Side-chain changes in a nanobody designed against a bacterial NifU domain protein

The target was a bacterial NIF system FeS cluster assembly NifU C-terminal domain-containing protein: MPARANTNTAAEPAGHGASGQPAARSHAATRERIGTIINLIRPAVQSDGGDVEFVEFTPGGVVRIRLHGACVGCPSSIITLKSGIERNLRDHVPEVVRVEAVE

The starting binder was a 122-residue nanobody: EVQLVESGGGVVQPGRSLRLSCAASGFTFSYSILHWVRQAPGKGLEWIGNIDTGGTTYYNPSLKSLVTISRDDSTNTLYLQMNSLRAEDTAIYYCARLEYYPESGYYLEISWGKGTLVTVSS

Predicted complex (target, then binder):
Amino acid sequence: MPARANTNTAAEPAGHGASGQPAARSHAATRERIGTIINLIRPAVQSDGGDVEFVEFTPGGVVRIRLHGACVGCPSSIITLKSGIERNLRDHVPEVVRVEAVE
Amino acid sequence: EVQLVESGGGVVQPGRSLRLSCAASGFTFSYSILHWVRQAPGKGLEWIGNIDTGGTTYYNPSLKSLVTISRDDSTNTLYLQMNSLRAEDTAIYYCARLEYYPESGYYLEISWGKGTLVTVSS
Repeated sequence: MPARANTNTAAEPAGHGASGQPAARSHAATRERIGTIINLIRPAVQSDGGDVEFVEFTPGGVVRIRLHGACVGCPSSIITLKSGIERNLRDHVPEVVRVEAVE
Repeated sequence: EVQLVESGGGVVQPGRSLRLSCAASGFTFSYSILHWVRQAPGKGLEWIGNIDTGGTTYYNPSLKSLVTISRDDSTNTLYLQMNSLRAEDTAIYYCARLEYYPESGYYLEISWGKGTLVTVSS
């Protein structure tokens, strides 16, 4: 069994140089970061027989996702998946206020 | 300690090809799903694609025709082949590994490399 990771010391990727602080207030850059984080999460969801689709990122900071596959048929799995995605996004994208699952 | 070290970046002319490498240590490489991500100057992170434990690849649709991801489990190395490079491909390229912790729901601990700079310039 793989050991639990002891440290997460790797910093998030940084821009090239000080003038490259790209995530500051751009909505488009934030949306791109959200999409990247969601794509990093997708393999874990897919291994459980589901999938997640990034639908939109609103000006108010709401991320809308659509859940697919086997995880949709179990309400507790839906709650767990949405909460996990929300936690990952808020940890890596402070502009995110909340995540909503849509039809 | 998880380590991911990208290499192979540099200055290349438009239209050329380039292969990047990511040397990995500190985890069981053959059990891991690995990703390539890039960040152009002044832009956000752009996901390039991943490769699963069985060698199946998934790509960002906007990049699918330009990139190929592969892995060598015997040397713990992840590769990104890029073809027909253009100025917009100028970016820092990162490999990434996610550790899934079942006890935390779908919370994933993300490990990133230091990145390797690719500059496409005439």

The site comprised two helical stretches of the target, Ala29 to Asp48 and Thr80 to His92, which mix nonpolar, polar and charged residues. All structures and outcomes were computed predictions, and binding was never measured. Residues are numbered sequentially along each chain, not by an antibody scheme. Each candidate was made from, and compared with, the best design so far.

Candidate 1 made E109I and I110F in the binder's CDR3 loop. The starting design had no reliable placement on the target, so its contacts were unknown. With these changes, the target was predicted to be held more weakly. The added nonpolar surface did not settle the placement.

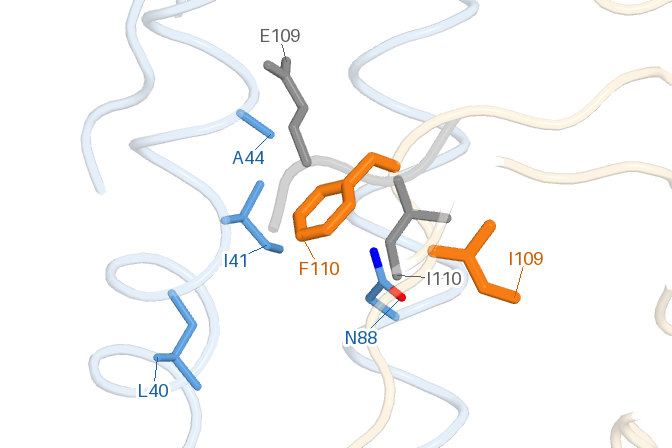
E109I and I110F near target Leu40, Ile41, Ala44 and Asn88, with the old binder overlaid on the new pose, old side chains gray, new ones orange and target residues blue. Each close-up shows one of several predicted models, with close polar atoms joined by dashes; the text goes by what most predictions agree on, which may be fewer bonds.

Candidate 2 carried I110R and S111N, putting a positive charge and an amide late in CDR3. The modelled interface was less stable. No dependable pose emerged to explain why.

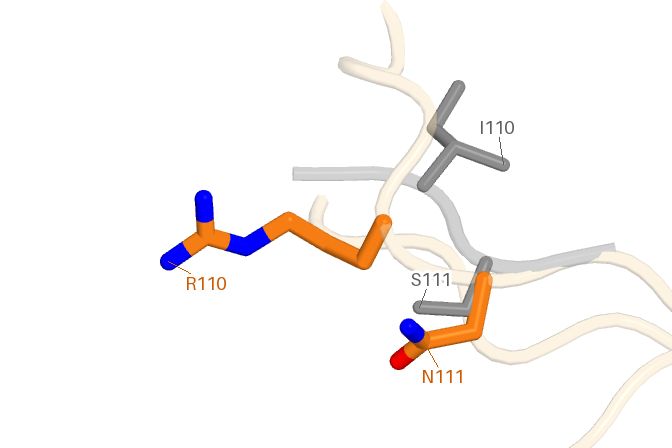
I110R and S111N, with the old binder overlaid on the new pose and no target residue near enough to draw.

Candidate 3 combined E99Y and Y106K, trading an acid for a ring and a ring for a base in CDR3. These left a weaker predicted binder, whose contacts remained undefined.

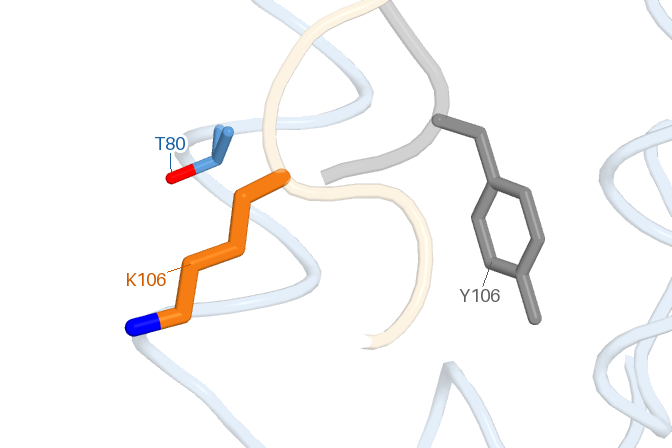
Y106K near target Thr80, with the old binder overlaid on the new pose.

Candidate 4 trimmed a hydroxyl and a methyl group from CDR3 through Y107F and I110V. The computed verdict was a loss, again without a trustworthy placement.

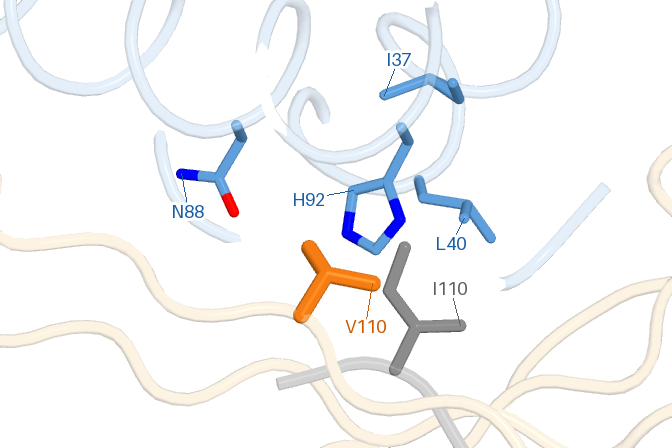
I110V near target Ile37, Leu40, Asn88 and His92.

Candidate 5 paired E109I with I110L, removing a charge and shifting a side-chain branch. The target was expected to be held more weakly, and the pose was too uncertain to suggest a cause.

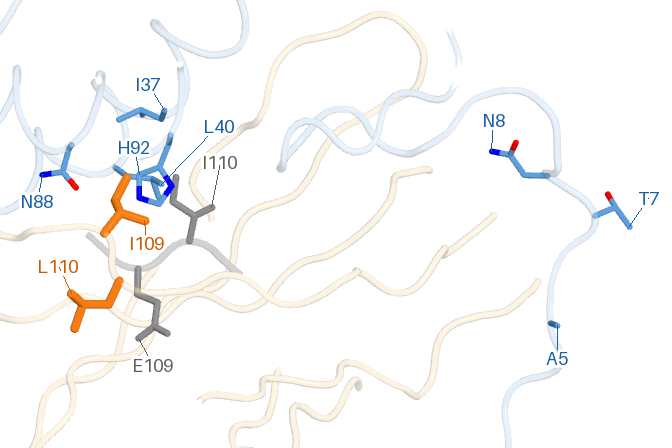
E109I and I110L with target residues including Ile37, Leu40, Asn88 and His92.

Candidate 6 replaced a CDR3 ring with a short branched group through Y106V and added a flexible side chain through I110M. The predicted interface was less stable, and its geometry stayed unresolved.

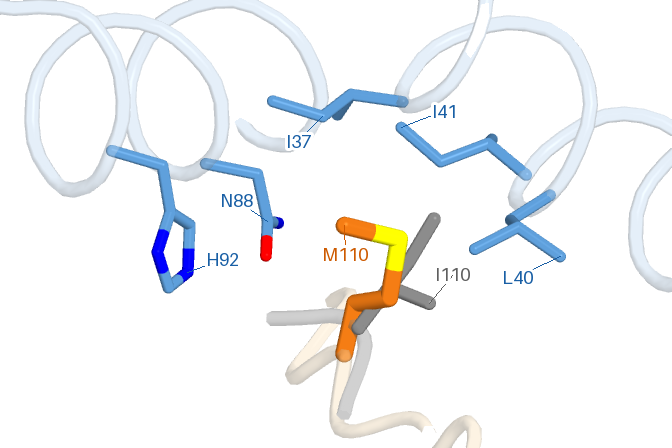
I110M near target Ile37, Leu40, Ile41, Asn88 and His92, with the old binder overlaid on the new pose.

Candidate 7 carried S104G and E109N, allowing CDR3 more backbone freedom and removing a charge. These left an about equally good binder in the prediction. It still lacked a settled pose, and neither change was kept.

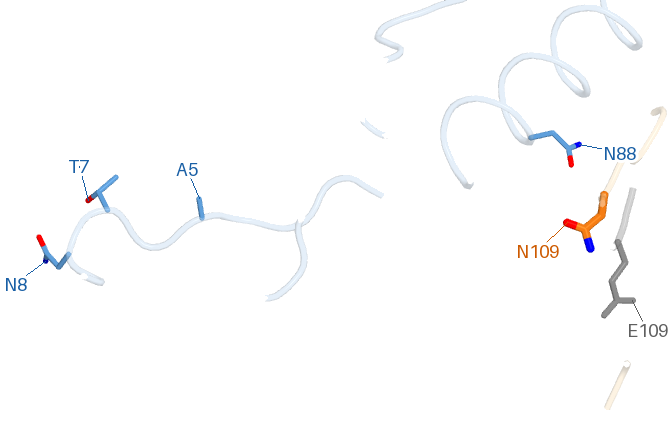
E109N near target Ala5, Thr7, Asn8 and Asn88.

Candidate 8 made one CDR3 position polar with L108N and enlarged another with I110W. The prediction returned a loss, with no reliable contacts to account for it.

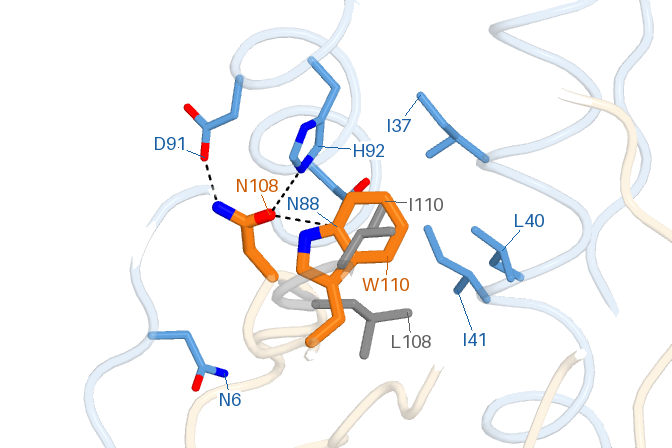
L108N and I110W with target residues including Ile37, Leu40, Ile41, Asn88 and His92.

Candidate 9 removed two acids from CDR3 through E103Y and E109L. The predicted hold on the target weakened, and the binder's position remained uncertain.

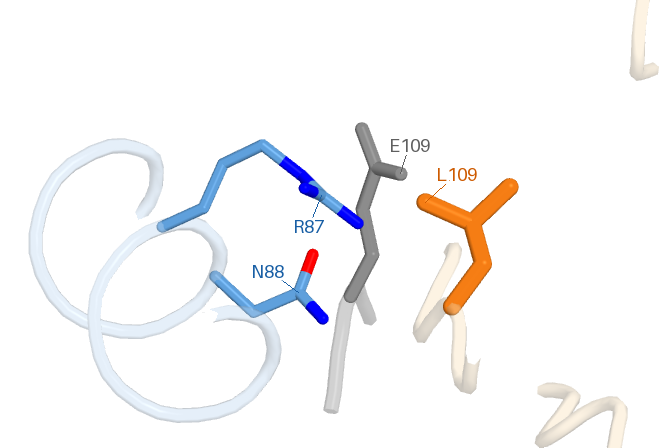
E109L near target Arg87 and Asn88, with the old binder overlaid on the new pose.

Candidate 10 made two conservative CDR3 changes, Y101F and L108I. The modelled interface was about as stable as before and still poorly defined. The starting sequence remained the best design so far.

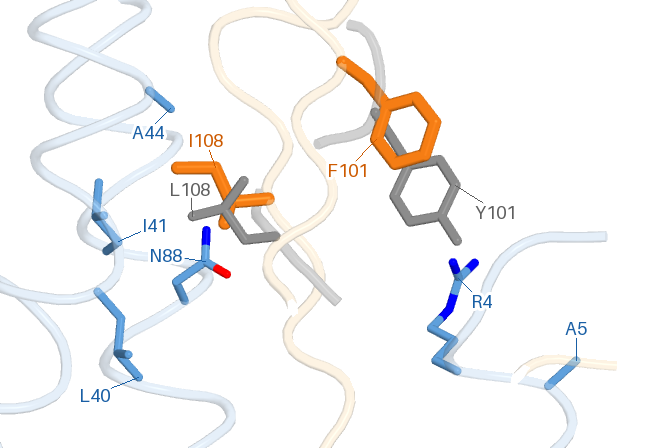
Y101F and L108I with target residues including Leu40, Ile41, Ala44 and Asn88.

Candidate 11 placed an acid and an aromatic ring at the same positions through Y101D and L108F. These left a stronger predicted binder, now with a well-defined pose, and both were carried forward. Phe108 rested against target Ile41, Leu81 and Gly84 and made a backbone hydrogen bond to target Asn88, whereas Asp101 had no consistent target contact. The ring plausibly anchored the loop by filling a nonpolar space between the two helical stretches, although an indirect contribution from Asp101 could not be excluded.

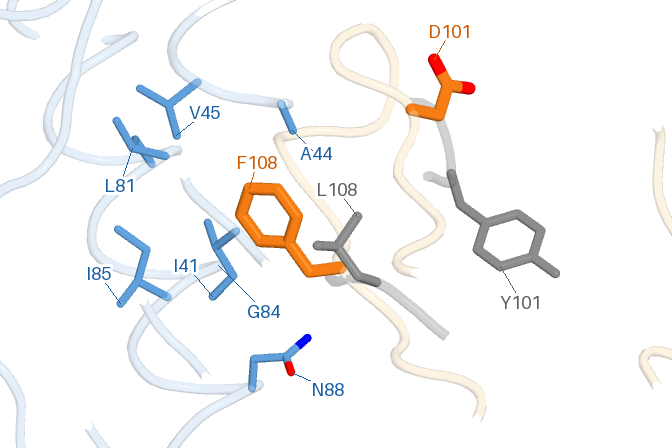
Y101D and L108F with target residues including Ile41, Leu81, Gly84, Ile85 and Asn88.

Candidate 12 introduced Y106N and I110M in CDR3. Tyr106 had hydrogen-bonded to target Asp48 and lain against Thr80 and Leu81, while the binder's Ile110 had touched target Ile37, Leu40 and His92. The computed verdict was a large loss, and the binder could no longer be placed reliably. Asparagine was probably too short and polar to replace both the packing and the hydrogen bond of tyrosine, and methionine may have fitted less firmly than branched isoleucine. The two effects could not be separated.

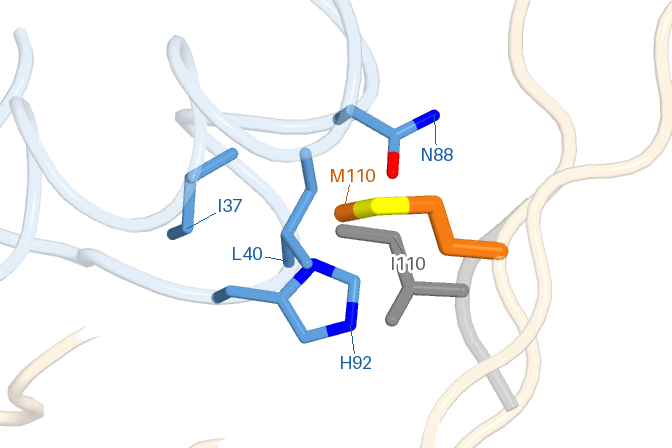
I110M beside target Ile37, Leu40, Asn88 and His92.

Candidate 13 made Y107D and F108V in CDR3. Tyr107 had leaned on target Arg87, and Phe108 had spanned target Ile41, Leu81 and Gly84. With these changes, the target was predicted to be held more weakly. Asp107 formed a salt bridge with target Arg87, but Val108 kept only the contact with target Ile41 and the backbone bond to Asn88. The binder's Trp47 and Ile110 also lost touch with target Thr36 and His92, respectively. The new charge pair apparently could not repay the lost packing, and candidate 11 remained the best design so far.

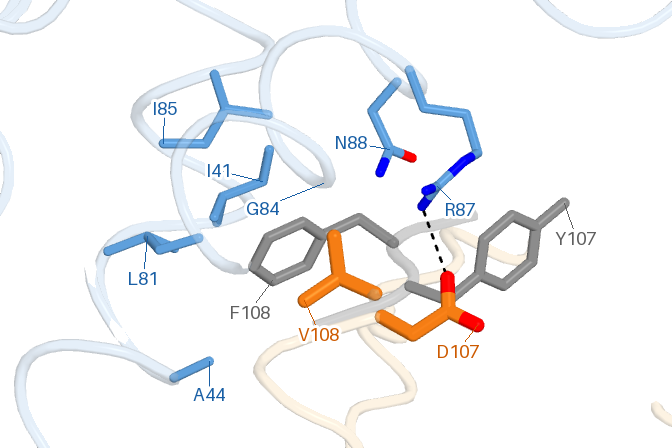
Y107D and F108V with target residues including Ile41, Leu81, Gly84, Arg87 and Asn88.

Candidate 14 combined P102K and Y106W in CDR3. Pro102 had only grazed target Asp48, to which Tyr106 had hydrogen-bonded while touching target Thr80 and Leu81. The predicted interface was far more stable, and both changes were kept. Lys102 lay against target Asp48 and formed a salt bridge with it, while Trp106 covered target Ala44, Val45, Asp48, Thr80 and Leu81. The pose shifted, so that the binder's Phe108 exchanged target Leu81 for Ile85 and its Gly44 gained a backbone hydrogen bond to target Glu32. The pair may have divided the tyrosine's roles, with lysine engaging the acid and the larger indole burying more surface, but neither was tested alone.

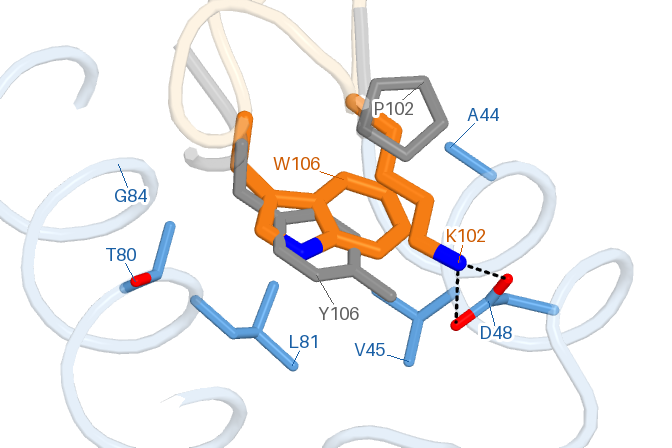
P102K and Y106W with target residues including Ala44, Val45, Asp48, Thr80 and Leu81.

Candidate 15 carried I33V in CDR1 and D52W in CDR2. Ile33 had touched target Pro43, and Asp52 had made no lasting contact. The changes left a stronger predicted binder and were carried forward. Val33 still met target Pro43, and Trp52 settled against both that proline and target Gln46. Aromatic faces stack well on proline, so tryptophan plausibly extended the interface, perhaps with room provided by the smaller valine.

Other contacts were rearranged. The binder's Trp47 gained a backbone hydrogen bond to target Thr36 and its Ala96 reached target Leu40, but its Glu46 came near the like charge of target Glu32. Hydrogen bonds from binder His35, Gly44 and Tyr100 to target Leu40, Glu32 and Ser47, respectively, were lost, suggesting that the added packing outweighed some polar costs.

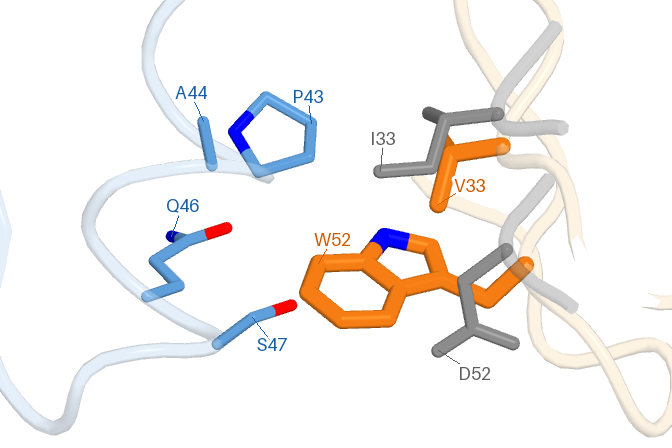
I33V and D52W near target Pro43, Ala44, Gln46 and Ser47.

Candidate 16 made H35W in CDR1 and L98P in CDR3. His35 had contacted target Leu40 and Pro43, and Leu98 had contacted target Leu40 and Ile41. The predicted verdict was a large loss, with no dependable pose, and the changes were dropped. Tryptophan may have crowded a closely fitted region, while proline removes a backbone hydrogen-bond donor and could have distorted the base of CDR3. Either might have disrupted the packing around target Leu40.

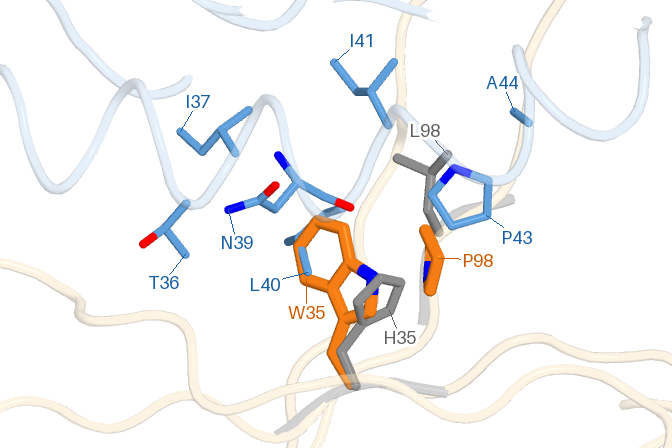
H35W and L98P overlaid on the earlier design's pose, with target residues including Leu40, Ile41 and Pro43.

Candidate 17 paired V33T in CDR1 with F108L in CDR3. Val33 had touched target Pro43, and Phe108 had sat among target Ile41, Gly84, Ile85 and Asn88. The target was predicted to be held far more weakly, and the placement became uncertain again. Leucine probably could not fill the space occupied by the ring, consistent with the unsettled poses of earlier designs bearing Leu108. However, candidate 13 had kept a pose with the smaller Val108, so side-chain shape, or the new threonine hydroxyl beside target Pro43, may also have mattered.

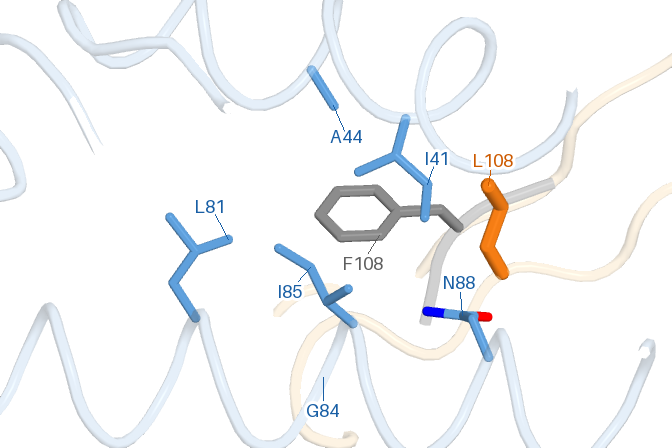
F108L with target residues including Ile41, Gly84, Ile85 and Asn88.

The best design overall was candidate 15, which carried I33V, D52W, Y101D, P102K, Y106W and L108F and was predicted to bind far better than the start: EVQLVESGGGVVQPGRSLRLSCAASGFTFSYSVLHWVRQAPGKGLEWIGNIWTGGTTYYNPSLKSLVTISRDDSTNTLYLQMNSLRAEDTAIYYCARLEYDKESGWYFEISWGKGTLVTVSS

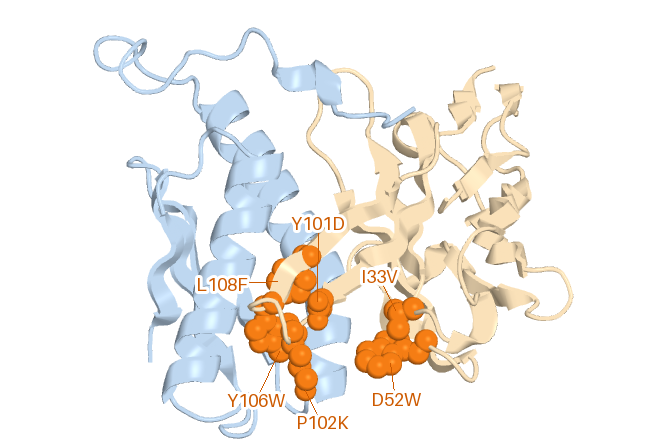
The whole final complex, with the target pale blue, the binder pale orange and side chains that differ from the start as orange spheres.

Against this target, the predictions favored broad nonpolar coverage of both helical stretches, supported by a salt bridge. In CDR3, this meant phenylalanine at 108 against target Ile41, Gly84, Ile85 and Asn88, a large aromatic at 106 reaching from target Ala44 to Leu81, and a positive side chain at 102 facing target Asp48. Target Pro43 was best covered by an aromatic at binder position 52 and a small nonpolar residue at 33. The binder's His35, Ala96, Leu98, Ile110 and Trp112 surrounded target Leu40, while its framework residues Val37, Leu45 and Trp47 covered target Thr36.

The predictions disfavored giving up the rings at 106 or 108, even alongside a new salt bridge from 107, and every candidate that replaced Ile110 fared worse. Bulk at 35, proline at 98 and a polar group at 33 also appeared only in large predicted losses. Because all changes were made in pairs, these preferences for individual positions remain inferences.